Antibody Fv mutations against endodeoxyribonuclease RusA

The target is endodeoxyribonuclease RusA from Sphingomonadaceae: MTPLSLPWPPKELNPNSTAPLRAKMSAKKSYRELCWGLSLSRKGSVPDGPLRLILTFCPPDRRARDDDNMLASFKHGRDGLALALGINDGRFRTSFTVGDVVPGGAVLVEVEPA

The starting Fv, with heavy (H:) and light (L:) chains each numbered sequentially: VH: EVKLHQSGAELVNPGASVKISCKAPGYTFTNFVIEWVKQRPGHGLEWIGEIYPGSGFTNYNEKFKDKATFTADTSSNTAYMQLSSLTSDDSAVYYCAKGNEGYWGQGTTVTVSS VL: DIELTQSPSSMYASLGERVTITCKASQDISNYLNWFQQKPGKSPKTLIYHANKLDDGVPSRFSGSGSGQDYSLIISSLEFEDMGIYYCLQDFFFTNTFGGGTKLELK

Modelled complex:
Amino acid sequence: MTPLSLPWPPKELNPNSTAPLRAKMSAKKSYRELCWGLSLSRKGSVPDGPLRLILTFCPPDRRARDDDNMLASFKHGRDGLALALGINDGRFRTSFTVGDVVPGGAVLVEVEPA
Amino acid sequence: EVKLHQSGAELVNPGASVKISCKAPGYTFTNFVIEWVKQRPGHGLEWIGEIYPGSGFTNYNEKFKDKATFTADTSSNTAYMQLSSLTSDDSAVYYCAKGNEGYWGQGTTVTVSS
Amino acid sequence: DIELTQSPSSMYASLGERVTITCKASQDISNYLNWFQQKPGKSPKTLIYHANKLDDGVPSRFSGSGSGQDYSLIISSLEFEDMGIYYCLQDFFFTNTFGGGTKLELK
Repeated sequence: MTPLSLPWPPKELNPNSTAPLRAKMSAKKSYRELCWGLSLSRKGSVPDGPLRLILTFCPPDRRARDDDNMLASFKHGRDGLALALGINDGRFRTSFTVGDVVPGGAVLVEVEPA
Repeated sequence: EVKLHQSGAELVNPGASVKISCKAPGYTFTNFVIEWVKQRPGHGLEWIGEIYPGSGFTNYNEKFKDKATFTADTSSNTAYMQLSSLTSDDSAVYYCAKGNEGYWGQGTTVTVSS
Repeated sequence: DIELTQSPSSMYASLGERVTITCKASQDISNYLNWFQQKPGKSPKTLIYHANKLDDGVPSRFSGSGSGQDYSLIISSLEFEDMGIYYCLQDFFFTNTFGGGTKLELK
């Protein structure tokens, strides 16, 4: 699969966010659908069998961030990605790293055989 | 305050195009989807589609994919819907909304002359 | 395509009466179901989101219930200002669909 660049998760999806529940739910739906739509171009290019999902979080600035919070913020984008590729949870092993700062941030995604 | 304001009523000829604006201040415009909805007299509400202003990604109801085109201008926090090749079936009130959170524009009446 | 079948299409009810409006989805929509009220000449107003959560400023006589494919809007004791048209909307992944609407009129 050709590597994919997904947008950085909205701040409302951070577990520490104090945004109203309606805004959090709206942001969750929006981010999931966005990542689904951006991932559709990769449908059918996924290897058979067990998969490794490799995430590189490229933050929008140099602020220190909690790794668990970055993963949690991305969860709904990951759900959209998986749906677009036709992949269920049983096929994924996920690993991640933190990459360089990128203006606006990004989450780089690679999928390879486990 | 989240407050969506739409452009004014339009009277247009068959076969022409119209562009409706939806100004959406009071929140992070790029983080939430803008929904577009049609209401013909006596026909209830129809979902036209949505735009994610930060990326420009669009998702259309199949019925409207050849009728409506969505754009957004993030410098002015404004979403747009263009309706093309207008017919009498396009005469309706059109709404924009911030996701499904209950922040709706006031509606724009489009009347296609016979 | 997810279809919503909203029932009834219209009804008459008396002040103080308990009113129930139903919305049936063609597939499981996992509580991604919203309820709106619309008065003549006005934009829709959200009442209930995510099947059973009351929107801010909505009177407590309104409630939502259901799961899977079957959902209901309940008005526990009808008041004069509750007249109007009610719509359900599903916003499950990648599609949105409105129900056909329910016109609620005073008996």

All the complexes here are modeled and all the binding outcomes are predicted from them, so nothing is a measurement.

1. The first candidate carries H:E101S, and it ranks worse than the starting design. H:Glu101 sits in CDR-H3, where it lies against target Arg22 and Ser26, hydrogen bonds to Ser26 and makes a backbone hydrogen bond to Arg22. Serine is shorter and uncharged, so lost reach or charge is a plausible cause, but the mutant complex is too uncertain to show it. The starting Fv remains the working design.

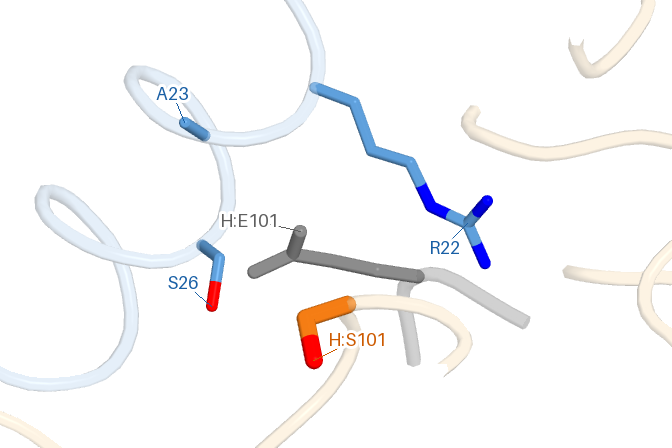
H:E101S beside target Arg22, Ala23 and Ser26, with the old side chain in gray, the new one in orange and the target residues in blue. Only one of the repeated predictions is pictured each time, with dashes for its possible hydrogen bonds; a bond that most other predictions lack is treated as absent in the text.

2. With H:N31T, H:N100D and L:F94P together, computed binding goes up. In CDR-H1, H:Asn31 touches target Pro10 and hydrogen bonds to Glu12, whereas threonine only grazes Ser30. In CDR-H3, H:Asp100 replaces a faint contact with target Lys29 by a backbone hydrogen bond to Ser26. In CDR-L3, L:Pro94 keeps the phenylalanine's contact with target Trp36 but gives up Glu33 and Leu83. Elsewhere, L:Phe92 gains packing and a backbone hydrogen bond with target Arg32, while H:Phe32 leaves target Glu12, Ser26 and Ala27. An added acid may suit this basic stretch of helix, though no mutation can be credited alone. All three enter the working design.

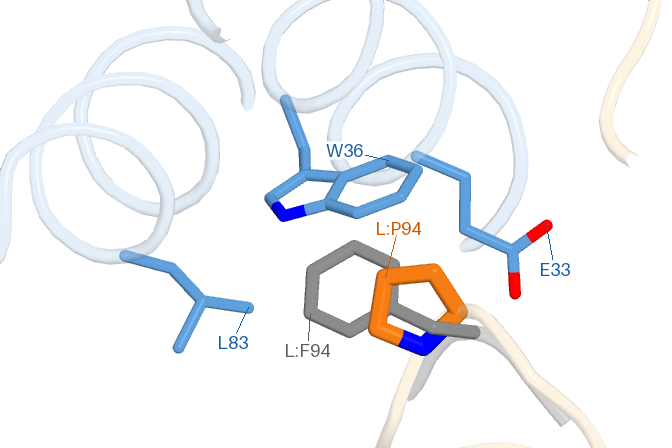
L:F94P with target Glu33, Trp36 and Leu83.

3. A candidate combining H:E101S, L:D55Y and L:D91S scores far below the working design. Before the change, L:Asp55 in CDR-L2 forms a salt bridge with target Arg22, L:Asp91 in CDR-L3 rests against target Lys29, and H:Glu101 brushes target Arg22. The mutant cannot be placed reliably, so its contacts are unknown. Stripping three acids from a surface that faces arginine and lysine probably spoils the charge match, and the set is dropped.

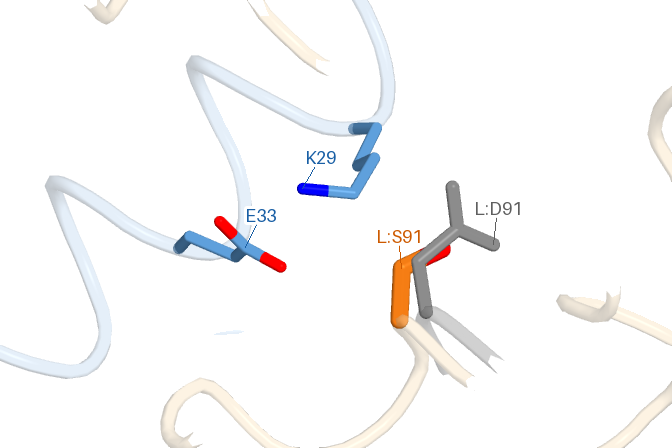
L:D91S near target Lys29 and Glu33.

4. H:T30Y, H:S55A and L:Y49Q together leave predicted binding about the same. H:Tyr30 in CDR-H1 reaches target Pro10, where threonine has no lasting contact. H:Ala55 in CDR-H2 skims target Leu34 just as serine does. Framework residue L:Tyr49 packs against target Arg22 and Met25, which glutamine hardly reaches. Nearby, CDR-H3 adds hydrogen bonds to target Ser26 and Arg22, and L:Lys53 meets target Met25. Gains and losses may cancel, and none of the mutations is kept.

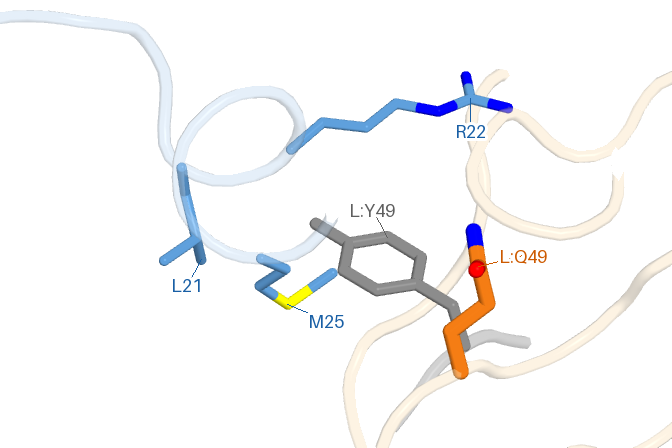
L:Y49Q alongside target Leu21, Arg22 and Met25.

5. H:Y52F, in CDR-H2, is predicted to strengthen binding. The tyrosine packs against target Ser30 and Leu34 and hydrogen bonds to Glu33. Phenylalanine keeps that packing and now lies against Glu33 as well, without the bond. Only a hydroxyl separates the two side chains, so a reasonable inference is that its hydrogen bond does not repay the cost of taking a polar group out of water. The working design takes H:Phe52.

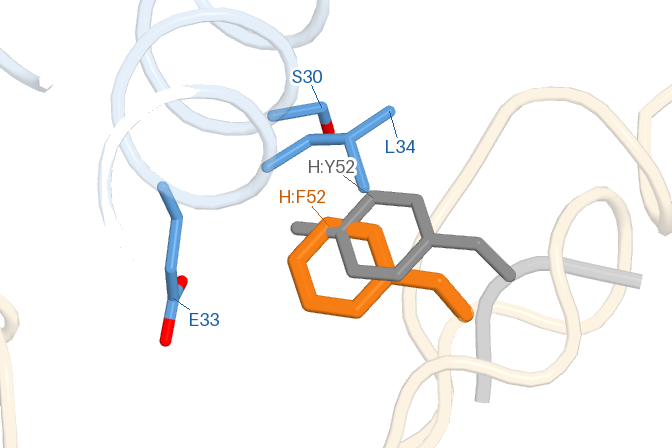
H:Y52F with target Ser30, Glu33 and Leu34.

6. The framework mutation L:Y49L scores level with the working design. Tyrosine covers target Arg22 and Met25, while leucine shifts to Leu21 and Met25, natural partners for an aliphatic side chain. CDR-H1 picks up target Pro10, Glu12 and Ala27, but H:Phe57 loses target Leu34 and L:Asp91 loses its packing against target Lys29. This looks like an even trade, and L:Tyr49 stays.

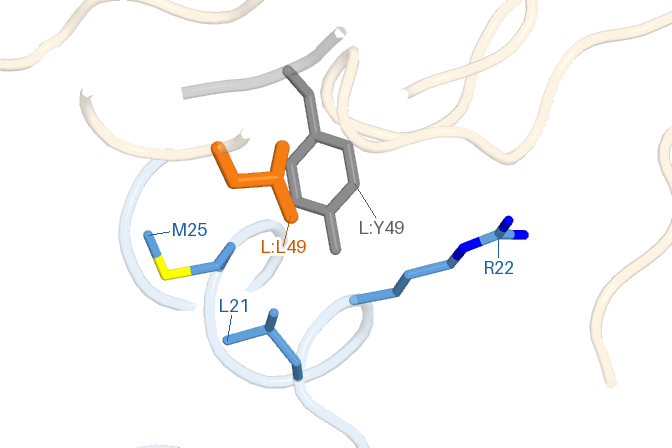
L:Y49L next to target Leu21, Arg22 and Met25.

7. Computed binding hardly moves with H:G102E in CDR-H3. Glycine makes only a glancing contact with target Arg22, and glutamate packs against it. Despite the opposite charges, no salt bridge appears, which may be why the added contact earns nothing. The working design keeps glycine.

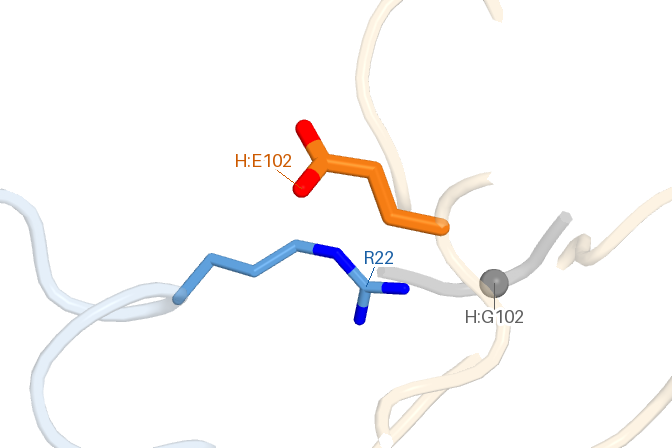
H:G102E and target Arg22.

8. L:F92Q, in CDR-L3, ranks neither better nor worse. The phenylalanine lies against target Arg32, which glutamine only brushes. The heavy chain adjusts too, gaining contacts with target Pro10, Ala27 and Leu38 while losing packing against Trp36 and the salt bridge from H:Glu35 to target Lys29. Either the ring contributes little or these shifts make up for it. The mutation is not carried forward.

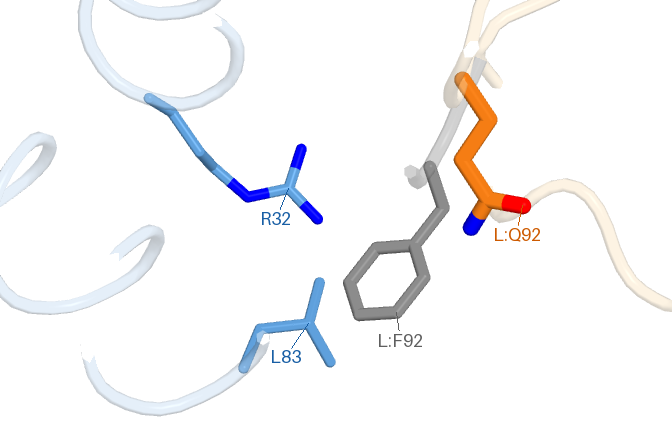
L:F92Q with target Arg32 and Leu83.

9. With H:F57Y in CDR-H2, predicted binding is weaker. Phenylalanine spreads over target Leu34, Trp36 and Gly37, but tyrosine retains only Gly37, and L:Phe92 also stops packing against target Arg32. The patch under H:Phe57 is largely nonpolar, so the added hydroxyl probably keeps the ring from settling onto it. Phenylalanine is retained.

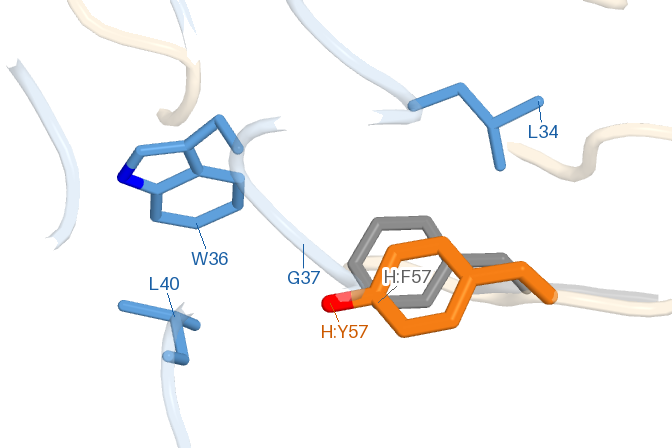
H:F57Y beside target Leu34, Trp36, Gly37 and Leu40.

10. The candidate with H:S55V, also in CDR-H2, scores above the working design. Serine scarcely reaches target Leu34, whereas valine packs against it. The gain comes despite the loss of the salt bridge between H:Glu35 and target Lys29. Alanine in candidate 4 does not close the gap to Leu34, which suggests that the position needs some bulk as well as nonpolar character. H:Val55 joins the working design.

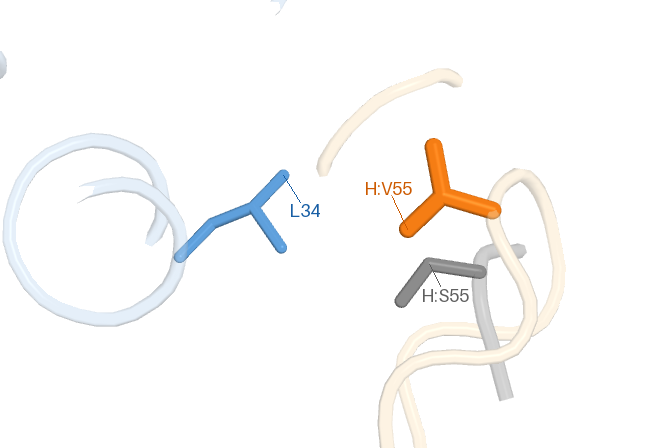
H:S55V and target Leu34.

11. Computed binding goes down when H:T31N, H:F52Y and H:E101D are combined. In the working design H:Thr31 now rests on target Pro10 and Tyr31, and asparagine holds neither. H:Tyr52 recovers its hydrogen bond to target Glu33 but gives up packing against Glu33 and Leu34. The shorter H:Asp101 loses target Ser26 and makes a backbone hydrogen bond to Arg22, while H:Asp100 loses its own bond to that arginine. The result agrees with candidate 5 on the hydroxyl, though any of the three mutations could contribute. All are discarded.

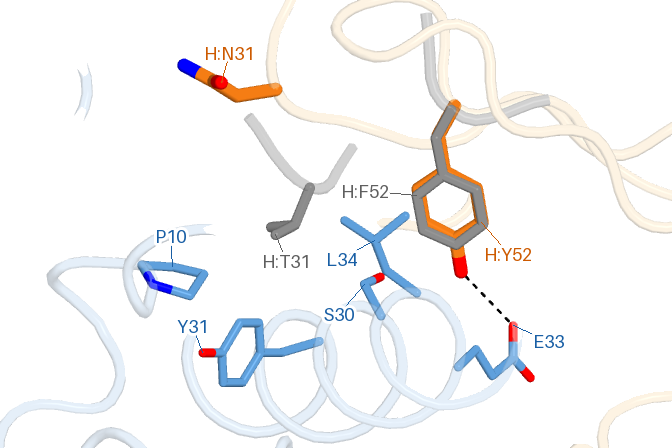
H:F52Y and H:T31N with target Pro10, Ser30, Tyr31, Glu33 and Leu34.

12. The light-chain set L:Y32H, L:D55T and L:F92Y ranks about the same as the working design. In CDR-L1, histidine reduces the tyrosine's packing against target Lys29 to a light touch. L:Thr55 gives up the salt bridge to target Arg22, and L:Tyr92 preserves both the packing and the backbone hydrogen bond with target Arg32. Meanwhile H:Asp100 swaps its bond to target Arg22 for packing against Ser26, and L:Tyr49 gains target Met25. The salt bridge thus seems dispensable, at least in this combination. The working design is unchanged.

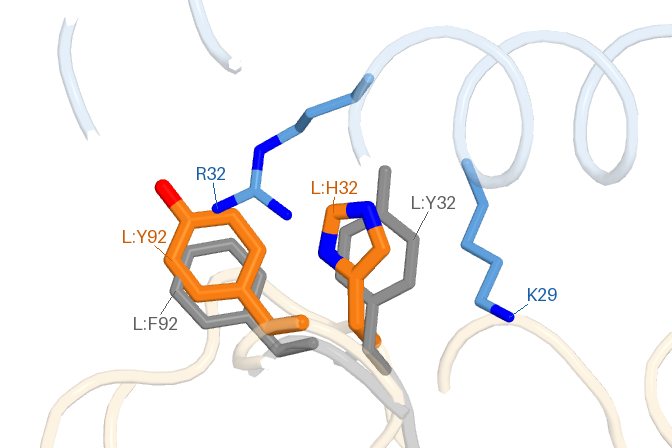
L:F92Y and L:Y32H near target Lys29 and Arg32.

13. Predicted binding is stronger with L:N96H in CDR-L3. Asparagine has no consistent partner on the target, while histidine both packs against target Glu33 and hydrogen bonds to it. H:Thr30 also gains a contact with target Pro7. The larger imidazole likely brings a hydrogen bond donor within reach of the carboxylate, turning an idle position into a useful one. L:His96 is carried forward.

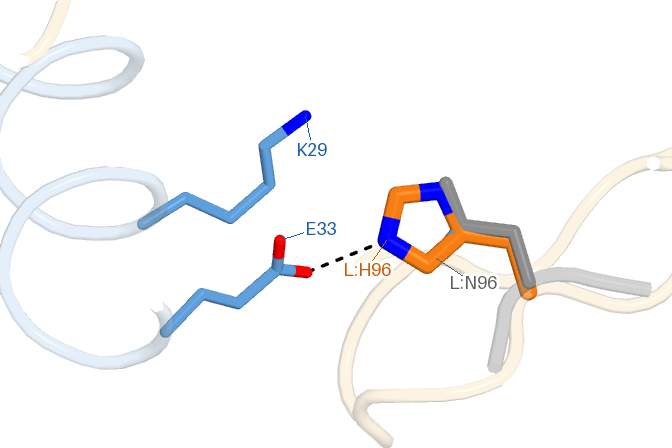
L:N96H with target Lys29 and Glu33.

14. Together, H:K98M, L:D91E and L:F92P rank far worse. H:Lys98 in CDR-H3 hydrogen bonds to target Ser26 while sitting close to the like charge of Lys29. Methionine removes that possible repulsion but makes no stable contact. L:Glu91 keeps the aspartate's packing and salt bridge with target Lys29, and L:Pro92 keeps the backbone hydrogen bond to target Arg32 but not the packing. H:Asp100 gains packing against target Ser26, while CDR-H1 comes away from target Pro7, Pro10 and Tyr31. The lost lysine bond and a proline-constrained loop are both plausible causes, and they cannot be separated here. The set is rejected.

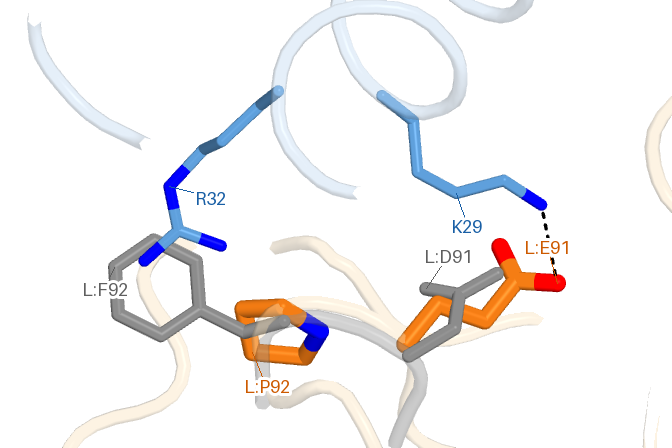
L:D91E and L:F92P beside target Lys29 and Arg32.

15. The combination of H:F52L, H:F57R and H:G102K is predicted to weaken binding greatly. H:Leu52 holds target Leu34 but loses Ser30. H:Arg57 touches target Gly37 and hydrogen bonds to its backbone, abandoning Leu34 and Trp36. H:Lys102 lies against target Arg22, putting a positive charge where glycine has little contact. CDR-H3 gains some interactions, including a salt bridge from H:Glu101 to target Lys29, but CDR-H1 again loses target Pro7, Pro10 and Tyr31. The new polar contacts apparently cannot offset the lost packing and added positive charge, and nothing is kept.

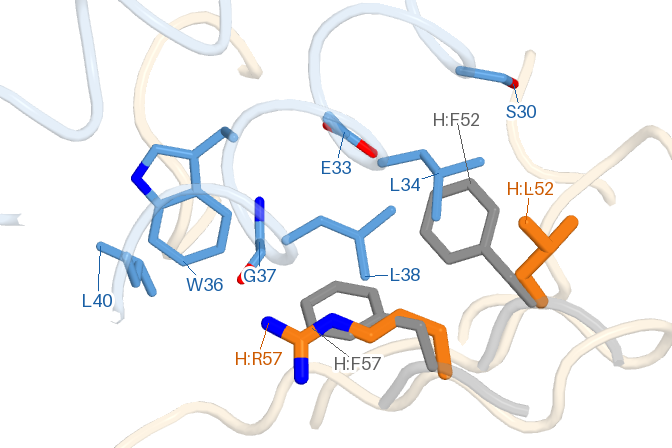
H:F57R and H:F52L with target Ser30, Glu33, Leu34, Trp36 and Gly37 among the residues drawn.

16. L:N52D, in CDR-L2, makes no appreciable difference to computed binding. Neither asparagine nor aspartate has a persistent contact with the target. Extra negative charge seems to be of little use this far from a basic partner, so the working design keeps L:Asn52.

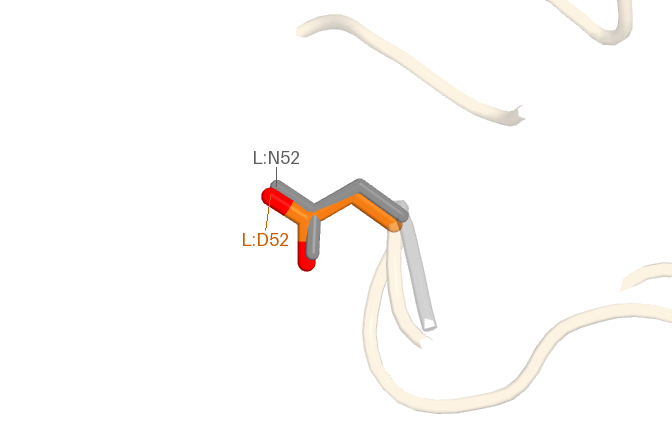
L:N52D, with no target residue close enough to be drawn.

17. The candidate with L:F93V in CDR-L3 scores on a par with the working design. Phenylalanine at this stage only grazes target Glu33, while valine settles against the nonpolar Trp36 and Leu83. However, H:Asn59 loses target Trp36 and L:Pro94 loses target Leu83, so valine may simply take over surface that is already covered. Other contacts form with target Leu38, Lys29 and Arg32, and the one with Pro7 goes. L:Phe93 remains.

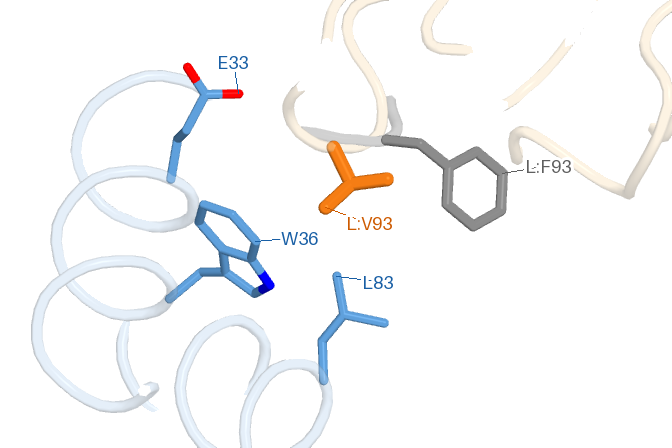
L:F93V near target Glu33, Trp36 and Leu83.

18. With H:F57M, predicted binding is essentially unchanged. Methionine keeps the phenylalanine's contacts with target Leu34 and Gly37, though not with Trp36. Set beside tyrosine and arginine, which both lose Leu34 in lower-ranking candidates, this suggests that nonpolar coverage of that leucine matters more than an aromatic ring. H:Phe57 stays in place.

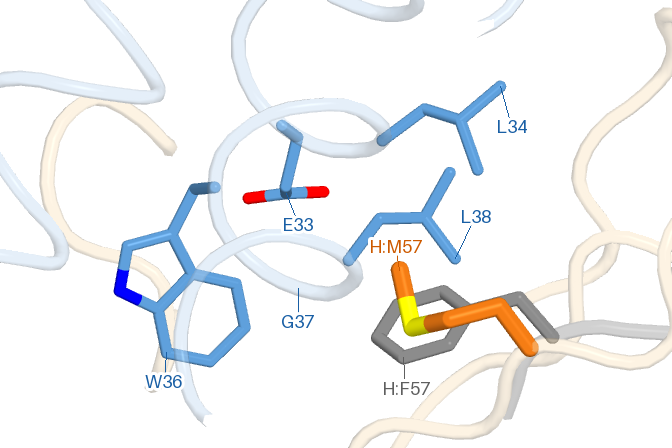
H:F57M with target Glu33, Leu34, Trp36, Gly37 and Leu38.

The best design overall is candidate 13, which ranks far better than the start and has a confidently predicted interface. It carries H:N31T, H:Y52F, H:S55V, H:N100D, L:F94P and L:N96H.

Its sequence is: VH: EVKLHQSGAELVNPGASVKISCKAPGYTFTTFVIEWVKQRPGHGLEWIGEIFPGVGFTNYNEKFKDKATFTADTSSNTAYMQLSSLTSDDSAVYYCAKGDEGYWGQGTTVTVSS VL: DIELTQSPSSMYASLGERVTITCKASQDISNYLNWFQQKPGKSPKTLIYHANKLDDGVPSRFSGSGSGQDYSLIISSLEFEDMGIYYCLQDFFPTHTFGGGTKLELK

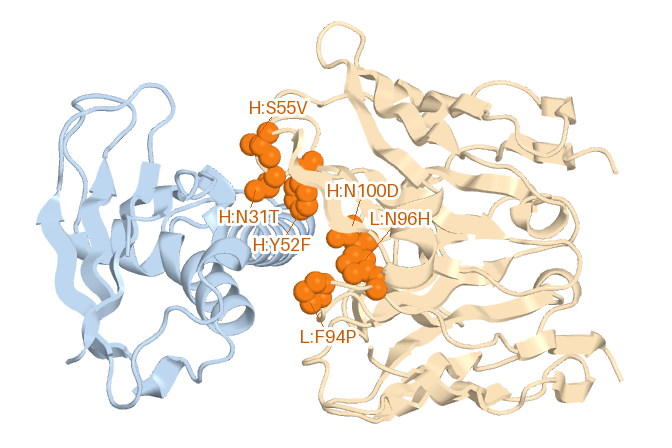
The whole final complex, with the target in pale blue, the binder in pale orange and the side chains that differ from the start as orange spheres.

For this target, the predictions favor a nonpolar CDR-H2 over the helical surface at Ser30, Leu34, Trp36 and Gly37. That means H:Phe52, a compact hydrophobic residue such as H:Val55, and H:Phe57, for which methionine does about as well. They also favor meeting target Glu33 with a hydrogen bond from L:His96. Single mutations support each of these choices. H:Thr31 on target Pro10 and Tyr31, and L:Pro94 on target Trp36 and Leu83, extend the packing, though their individual worth is untested.

Around target Arg22, Ser26 and Lys29, the preferred surface is polar and mostly acidic. H:Asp100 and L:Asp91 form salt bridges with target Lys29, while H:Glu101 and H:Lys98 hydrogen bond to target Ser26. Among these, only H:Glu101 is tested alone. There appears to be more freedom at L:Tyr49, L:Asn52 and L:Phe93.

The predictions argue against adding a hydroxyl to either CDR-H2 phenylalanine and against shortening H:Glu101. On the less direct evidence of combined mutations, they also disfavor removing several interface acids at once, trading CDR-H2 packing for positive charge, and replacing H:Lys98 while putting proline in place of L:Phe92.